Q: The target is a bacterial Nudix hydrolase domain-containing protein: MIPIRCKTVSGVALSTIDGETKLLVMKRVKGGFWCHVAGTVEAGETGWQTIIREFGEETGIRVCELYTAHYLEQFYESASNTVEVVPVFVVYCPPNQVVTLNDEHTEYRWCTLAEAKALVSFPGQQALYDHLWHYFVENSPSALMRVAMTP

The starting binder is a nanobody, numbered sequentially along its chain: QVQLQESGGGLVQPGGSLTLSCAASGYTYGAISMGWFRQAPGKENEGVAAIVVNNGITTYADSVKGRFTISRDNAKDTVYLRMNSLKPEDTAIYYCASIHIRGSYYDFYDYWGQGTQVTVSS

Computed backbone of the complex, before any changes:
Amino acid sequence: MIPIRCKTVSGVALSTIDGETKLLVMKRVKGGFWCHVAGTVEAGETGWQTIIREFGEETGIRVCELYTAHYLEQFYESASNTVEVVPVFVVYCPPNQVVTLNDEHTEYRWCTLAEAKALVSFPGQQALYDHLWHYFVENSPSALMRVAMTP
Amino acid sequence: QVQLQESGGGLVQPGGSLTLSCAASGYTYGAISMGWFRQAPGKENEGVAAIVVNNGITTYADSVKGRFTISRDNAKDTVYLRMNSLKPEDTAIYYCASIHIRGSYYDFYDYWGQGTQVTVSS
Repeated sequence: MIPIRCKTVSGVALSTIDGETKLLVMKRVKGGFWCHVAGTVEAGETGWQTIIREFGEETGIRVCELYTAHYLEQFYESASNTVEVVPVFVVYCPPNQVVTLNDEHTEYRWCTLAEAKALVSFPGQQALYDHLWHYFVENSPSALMRVAMTP
Repeated sequence: QVQLQESGGGLVQPGGSLTLSCAASGYTYGAISMGWFRQAPGKENEGVAAIVVNNGITTYADSVKGRFTISRDNAKDTVYLRMNSLKPEDTAIYYCASIHIRGSYYDFYDYWGQGTQVTVSS
């Protein structure tokens, strides 16, 4: 039996930057690698509450329009003998969304699909970005995936 | 466990060159990034250079750009820091670090070497 762990969520913000749809990636202070917003679910939080908090903390983005991505980042982690599962969210932002980083990241970039895939470290992130581009940029997302952000 | 062994430190004249190496051993699977930090007497620990394992993206502190080059030999789990045009202000203990996944792509822990002294003086 291989345990499944689901203690982290992640999210990808989309904005129109100078007339072109882009997604947000940030360079981590620790290790210097690029990724999108993510964080651990804290006691008493739902997954969608967690991602809203993480966006505020990491990027200063106030989440107003949130969807589940209908996608789970997942991989087998051999050191712990676990399957890691990370629920993914999509945030639609106003055009030219302003970003204010906290001390966890040194820089950010609004990327085209190709740019984001070249910057990130994991094949699963590249696959995720293809999925998001198809369903959330090239097409409109299903209303069933919209998160009702109410108590 | 991952163990990191630095080598290549020493005394060098201003304008000189050194190459540091860091050999990783033990359980090295899952390393995301390897890099170098330094601490000069009376100063805070400073990131010097880092390399992302699977795509080779590098990062340098502004103070070393153009003078230092980080590289990695994947076959040997060894990272190198080639330091050229050394200045007295580069004098520090240089530490190797390896950043590893802790259960997800977004939760990490790090391993550190014991450090190697680099002294740049006349």

A: All structures and outcomes here are computed, not measured.

Q: The first candidate changes the binder's tyrosine 29 to threonine, in CDR1, where the tyrosine grazes the target's Ser78. True or false: it binds less well than the starting design.

A: False; it is predicted to bind about as well. Thr29 makes no lasting contact, and the binder's Asn55 loses a hydrogen bond to the target's Val120 backbone. The ring probably contributes little. The starting design remains the current lead.

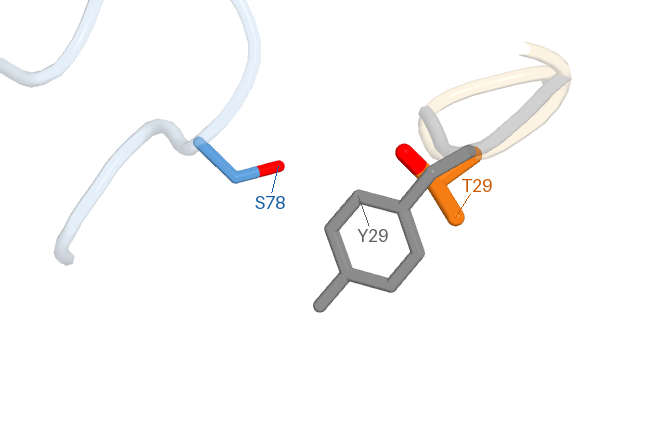
Tyrosine 29 to threonine near the target's Ser78, with the old side chain gray, the new one orange and target residues blue. Here and below, any dashes link polar atoms that lie close in one sampled model; the text follows the consensus of the predictions, so the two can differ.

Q: In CDR2, Ile57 rests against the target's Leu119. Is isoleucine 57 to tyrosine worth synthesizing for tighter binding?

A: No, predicted binding is far worse, with no reliable placement on the target. A long, rigid ring may not fit this hydrophobic spot.

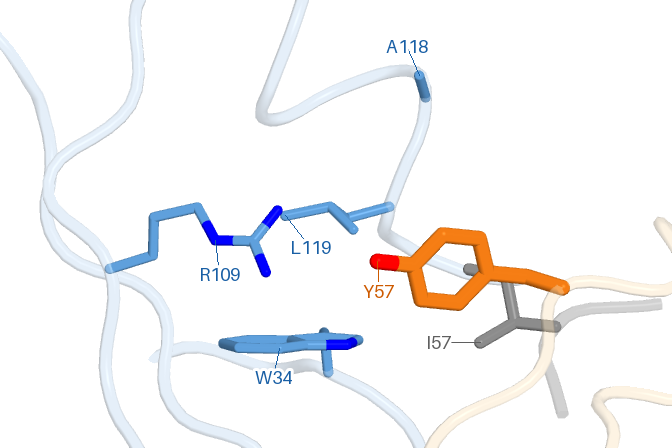
Isoleucine 57 to tyrosine, with the target's Trp34, Ala118 and Leu119.

Q: The next candidate combines tyrosine 27 to histidine, glycine 103 to arginine and tyrosine 105 to phenylalanine. Tyr27 has no stable contact. In CDR3, Gly103 brushes the target's Arg5, Phe75, Glu77 and Glu84, and Tyr105 lies against its Phe75 and Phe122. Would this hold on more firmly?

A: No, far less firmly in the prediction, which finds no convincing complex. Arg103 might be repelled by the target's Arg5, but no mutation can be singled out.

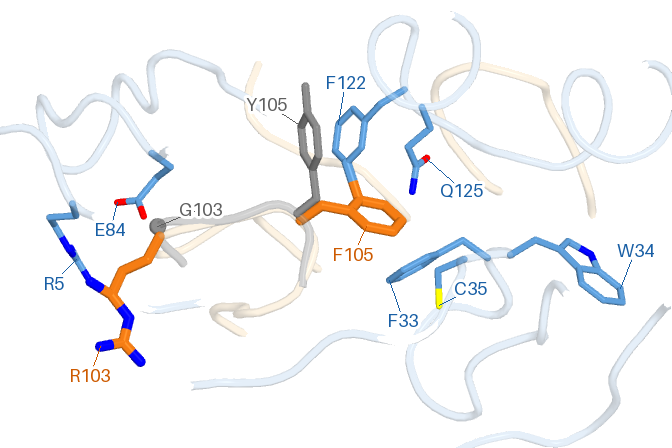
Tyrosine 105 to phenylalanine and glycine 103 to arginine, with target residues including Arg5, Glu84 and Phe122.

Q: Asn54, in CDR2, touches the target's Ser121 and hydrogen bonds to its backbone. Does asparagine 54 to alanine gain or lose affinity?

A: Neither; predicted affinity is conserved, and the current lead stays. Ala54 only skims Ser121, while the binder's Asn55 trades a backbone hydrogen bond with the target's Val120 for one with Ala118. The Asn54 bond seems dispensable.

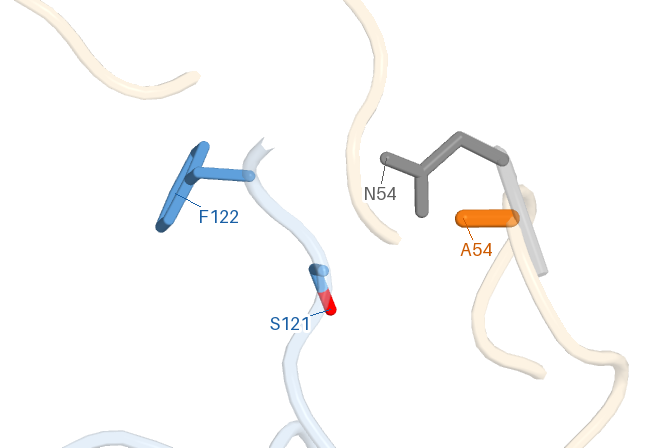
Asparagine 54 to alanine beside the target's Ser121 and Phe122.

Q: At that same Ser121 contact, would asparagine 54 to aspartate outcompete the current lead?

A: No, it is expected to lose badly, and no dependable binding arrangement emerges. Since alanine is tolerated, the likely problem is a negative charge pressed against the target's backbone.

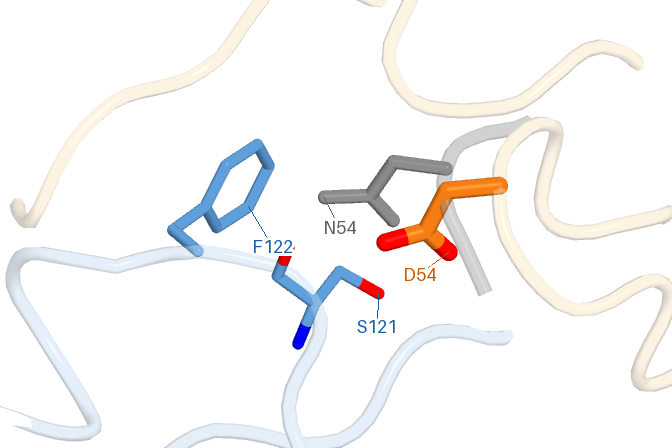
Asparagine 54 to aspartate beside the target's Ser121 and Phe122.

Q: Ile101, in CDR3, leans on the target's Phe122. Is binding impaired by isoleucine 101 to proline?

A: Yes, severely in the model, which cannot place the binder with confidence. Proline restricts the backbone and may distort the loop.

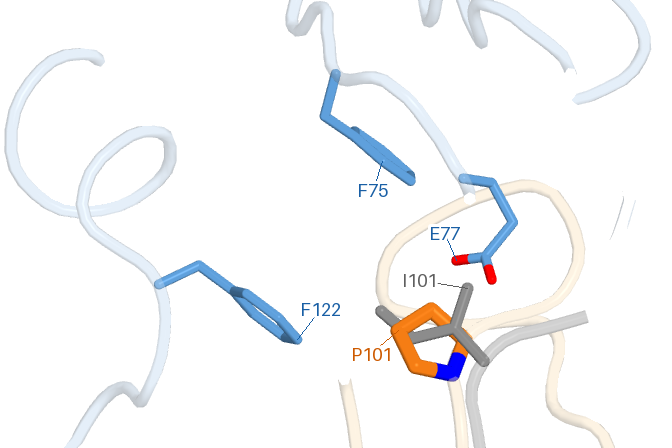
Isoleucine 101 to proline, with the target's Phe75, Glu77 and Phe122.

Q: Gly103 only lightly touches the target's Arg5, Phe75, Glu77 and Glu84. True or false: glycine 103 to phenylalanine weakens binding.

A: False; predicted binding improves, making this the current lead. Phe103 packs against the target's Arg5, Ser80 and Thr82. The binder's Ile101 also meets Glu77, its Ser104 meets Phe75, and its Arg102 backbone hydrogen bonds to Ser80. The ring probably fills space that glycine leaves empty.

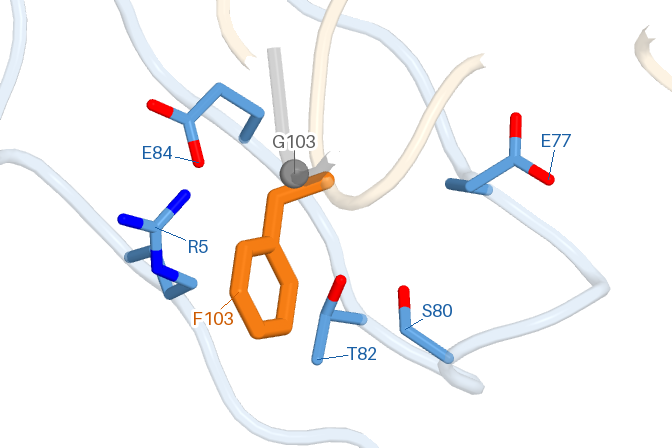
Glycine 103 to phenylalanine, with target residues including Arg5, Ser80 and Thr82.

Q: Asp107, in CDR3, forms a salt bridge with the target's Arg5. Is aspartate 107 to tyrosine worth making?

A: No, it probably binds far worse; the model finds no trustworthy fit. Losing the charge pair, adding bulk, or both could explain it.

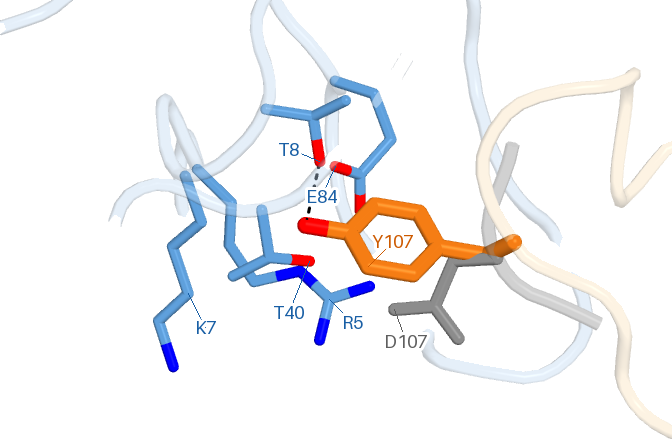
Aspartate 107 to tyrosine, with target residues including Arg5, Lys7 and Thr40.

Q: Phe108, also in CDR3, sits against the target's Arg28 and Phe33. Would phenylalanine 108 to arginine give a firmer hold?

A: No, the predicted hold is about the same, so the current lead stands. The binder shifts, and Arg108 just reaches the target's Lys30. The binder's Arg102 and Phe103 let go of Ser80, and Phe103 also leaves Arg5. In exchange, Arg102 gains a salt bridge with Glu73 and packing on Phe75, and the binder's Thr58 backbone bonds to Lys27. These changes plausibly cancel.

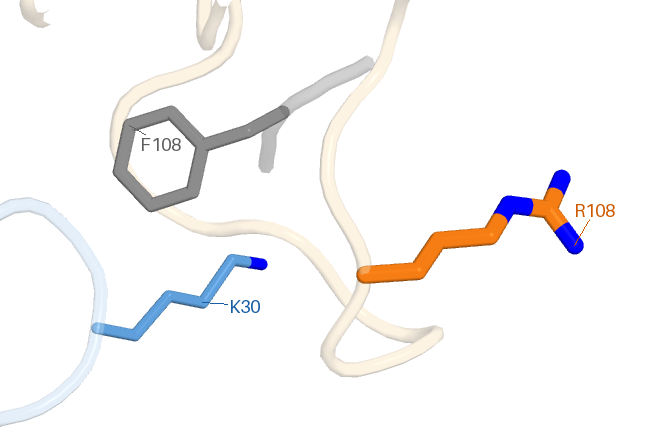
Phenylalanine 108 to arginine near the target's Lys30, with the old binder overlaid on the new pose.

Q: The binder's Gly30, in CDR1, makes no persistent contact. Does glycine 30 to asparagine gain or lose affinity?

A: It gains predicted affinity and becomes the current lead. Asn30 hydrogen bonds to the target's Glu77, although the binder's Arg102 loses its backbone bond to Ser80. An amide is a good donor for a carboxylate, which may explain the gain.

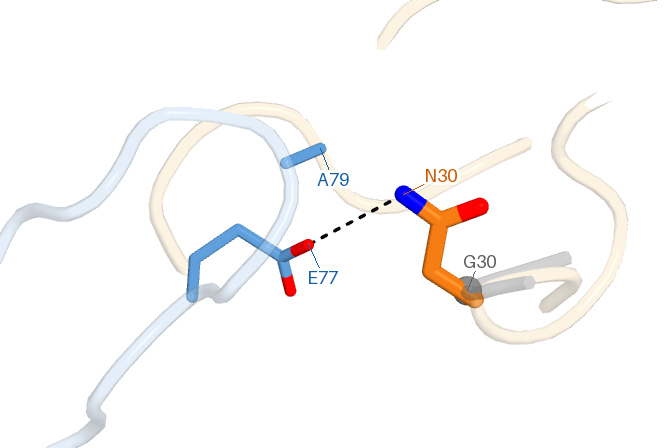
Glycine 30 to asparagine, with the target's Glu77 and Ala79.

Q: Phe108 now contacts the target's Arg28, Lys30 and Phe33. Would phenylalanine 108 to histidine outcompete the current lead?

A: No, it is predicted to lose. The binder moves, leaving His108 in faint contact with Lys30. Its Arg102 gains the target's Glu73, Phe75 and Phe122, but its Tyr27 leaves Ser78 and Ala79, and Phe103 leaves Arg5. Arginine also gives up the ring's packing without a penalty, so the cost may lie in these wider losses.

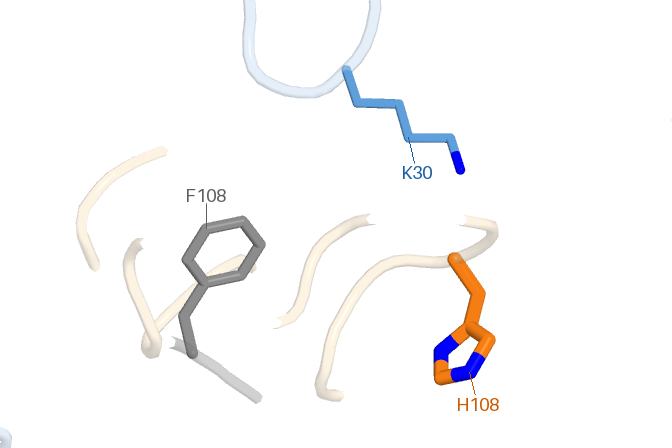
Phenylalanine 108 to histidine near the target's Lys30, with the old binder overlaid on the new pose.

Q: Another candidate combines isoleucine 99 to valine, phenylalanine 103 to tyrosine and phenylalanine 108 to histidine. On the target, Ile99 touches Lys30; Phe103 touches Arg5, Ser80 and Thr82; and Phe108 touches Arg28, Lys30 and Phe33. Is binding impaired?

A: Not at all; predicted binding is enhanced, and this is now the current lead. The binder repositions. Val99 keeps the Lys30 contact, and the His108 backbone hydrogen bonds to that lysine. Tyr103 settles against the target's Thr8, Ala38, Glu73, Phe75 and Val86, hydrogen bonding to Glu73 and Gln125. The binder's His100 gains Ala79 and its Arg102 gains Phe75 and Glu77, while its Tyr27 and Ser104 lose contacts.

Tyrosine's ring and hydroxyl seem suited to this partly polar patch, but the credit belongs to the combination, especially as His108 alone fares worse.

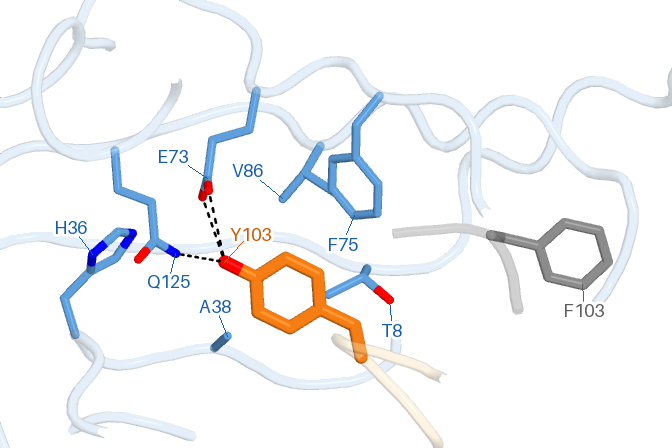
Phenylalanine 103 to tyrosine, with target residues including Glu73, Phe75 and Gln125, and the old binder overlaid on the new pose.

Q: Ile101 now lies against the target's Glu77. True or false: isoleucine 101 to lysine binds less well than the current lead.

A: True, according to the prediction. Lys101 touches Glu77 and Ala79 but forms no salt bridge. The binder's His100 loses Ala79, and Tyr103 loses its packing on Glu73 and its bond to Gln125. The lysine may unsettle its neighbours.

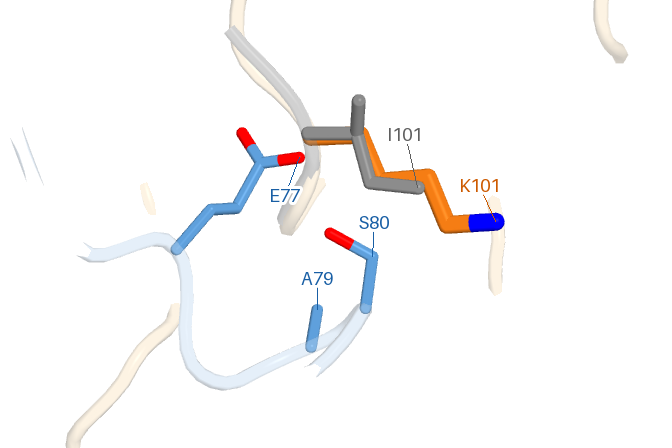
Isoleucine 101 to lysine, with the target's Glu77, Ala79 and Ser80.

Q: The binder's Ser33, in CDR1, nestles against the target's Gly31 and hydrogen bonds to its backbone. Is serine 33 to tryptophan worth synthesizing?

A: No, expected binding is far worse, with no credible docking. So close an approach to the backbone probably leaves no room for tryptophan.

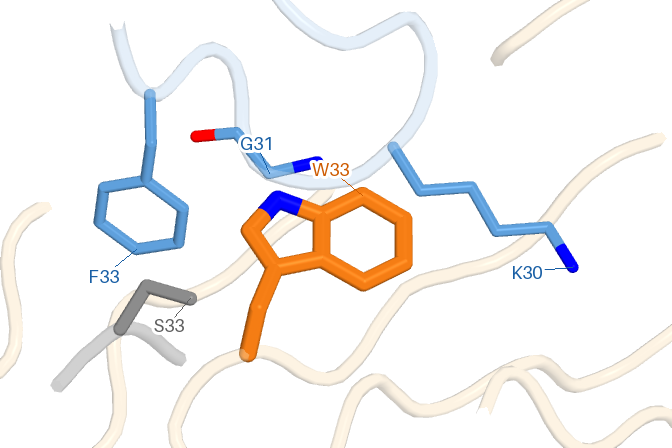
Serine 33 to tryptophan, with the target's Lys30, Gly31 and Phe33.

Q: Consider isoleucine 101 to lysine, tyrosine 103 to phenylalanine and tyrosine 105 to proline together. Ile101 contacts the target's Glu77, Tyr103 fills the patch around Glu73 and Gln125, and Tyr105 grazes Thr40. Would the grip be firmer?

A: No, the predicted grip is far weaker, and the binder's position is uncertain. Lys101 is already unfavorable alone. Removing the Tyr103 hydroxyl or stiffening the loop with proline may add to that, but their effects cannot be separated.

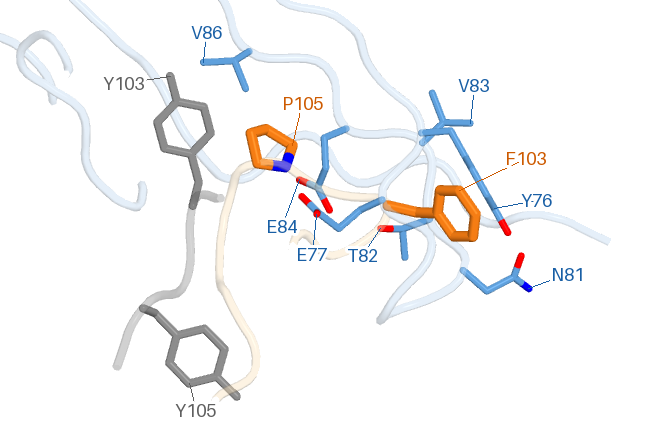
Tyrosine 103 to phenylalanine and tyrosine 105 to proline, laid onto the earlier pose near target residues including Glu77, Glu84 and Val86.

Q: Ser104, in CDR3, hydrogen bonds to the target's Lys30. Does serine 104 to isoleucine gain or lose affinity?

A: It loses a great deal of predicted affinity. The binder shifts, with Ile104 against the target's Phe33 and Tyr105 against its Thr8 and Ser10. The binder's His100 leaves Ala79, and Arg102 abandons Phe75 and Glu77, ending up near the like-charged Arg5. The new packing apparently cannot repay the lost bond and the displaced loop.

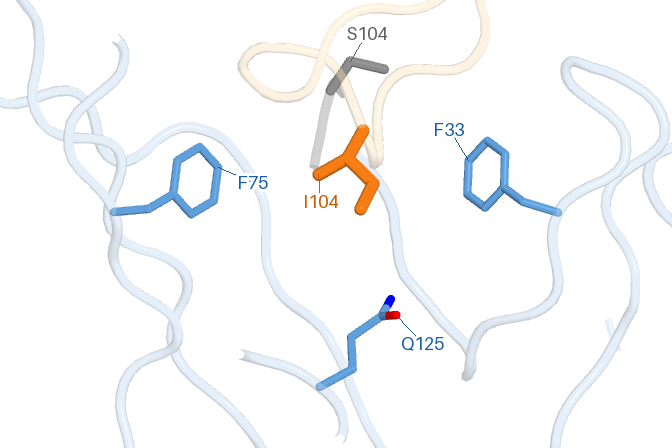
Serine 104 to isoleucine, with the target's Phe33, Phe75 and Gln125, and the old binder overlaid on the new pose.

Q: Ile32, in CDR1, packs against the target's Phe33 and Phe122. Would isoleucine 32 to phenylalanine outcompete the current lead?

A: No, it is predicted to fall far behind, without a well-defined complex. Another ring probably crowds a space that suits isoleucine.

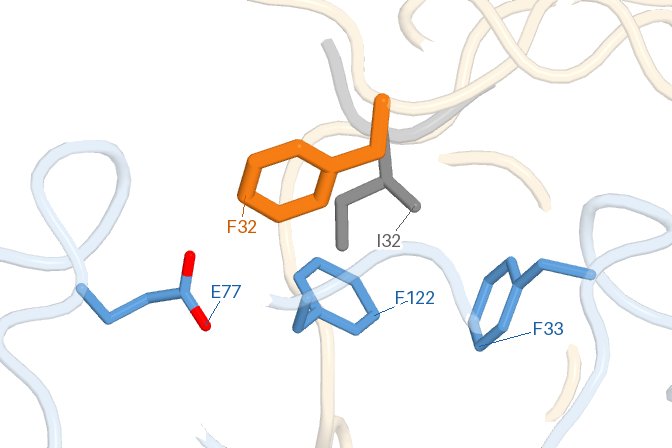
Isoleucine 32 to phenylalanine, with the target's Phe33, Glu77 and Phe122.

Q: His100, in CDR3, rests on the target's Ala79. Is binding impaired by histidine 100 to arginine?

A: Yes, heavily in the prediction, which yields no reliable bound structure. Arginine's length or charge may fit poorly, though this small contact does not explain so large a loss.

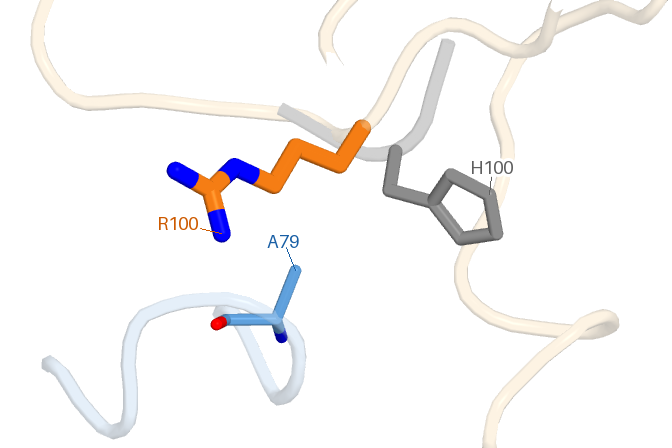
Histidine 100 to arginine near the target's Ala79, laid onto the earlier pose.

Q: Which design comes out best?

A: The one carrying glycine 30 to asparagine, isoleucine 99 to valine, glycine 103 to tyrosine (by way of phenylalanine) and phenylalanine 108 to histidine. It is predicted to bind far better than the start, with moderate confidence in its interface: QVQLQESGGGLVQPGGSLTLSCAASGYTYNAISMGWFRQAPGKENEGVAAIVVNNGITTYADSVKGRFTISRDNAKDTVYLRMNSLKPEDTAIYYCASVHIRYSYYDHYDYWGQGTQVTVSS

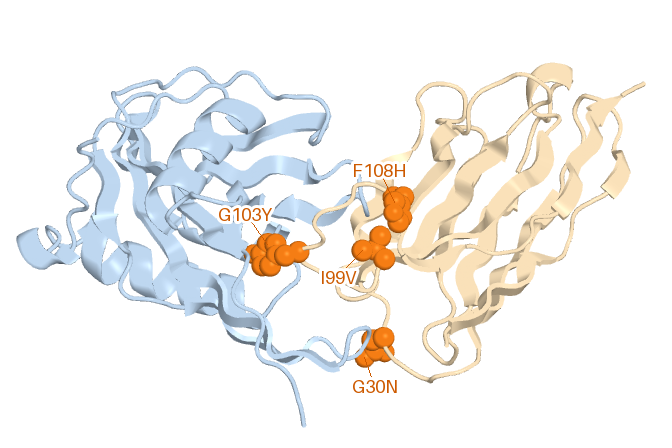
The final complex, with the target pale blue, the binder pale orange and side chains that differ from the start as orange spheres.

Q: What does this target want from a binder?

A: The predictions favor hydrophobic, non-aromatic side chains at binder positions 32 and 57, against the target's Phe33 and Phe122 and its Trp34 and Leu119 respectively. They favor small polar residues at 33 and 104, bonding to the target's Gly31 and Lys30. That lysine also pairs with the binder's Asp110.

In CDR3, they favor an aromatic ring at 103, best as tyrosine alongside Val99 and His108, where it reaches the target's Glu73 and Gln125. His100, Ile101 and Arg102 cover the target's Ala79, Glu77 and Phe75. Asparagine at binder position 30 helps when introduced, though its Glu77 bond is not evident in the final interface.

The predictions argue against large rings at binder positions 32, 33, 57 and 107, a negative charge at 54, arginine at 100, proline or lysine at 101, and isoleucine at 104.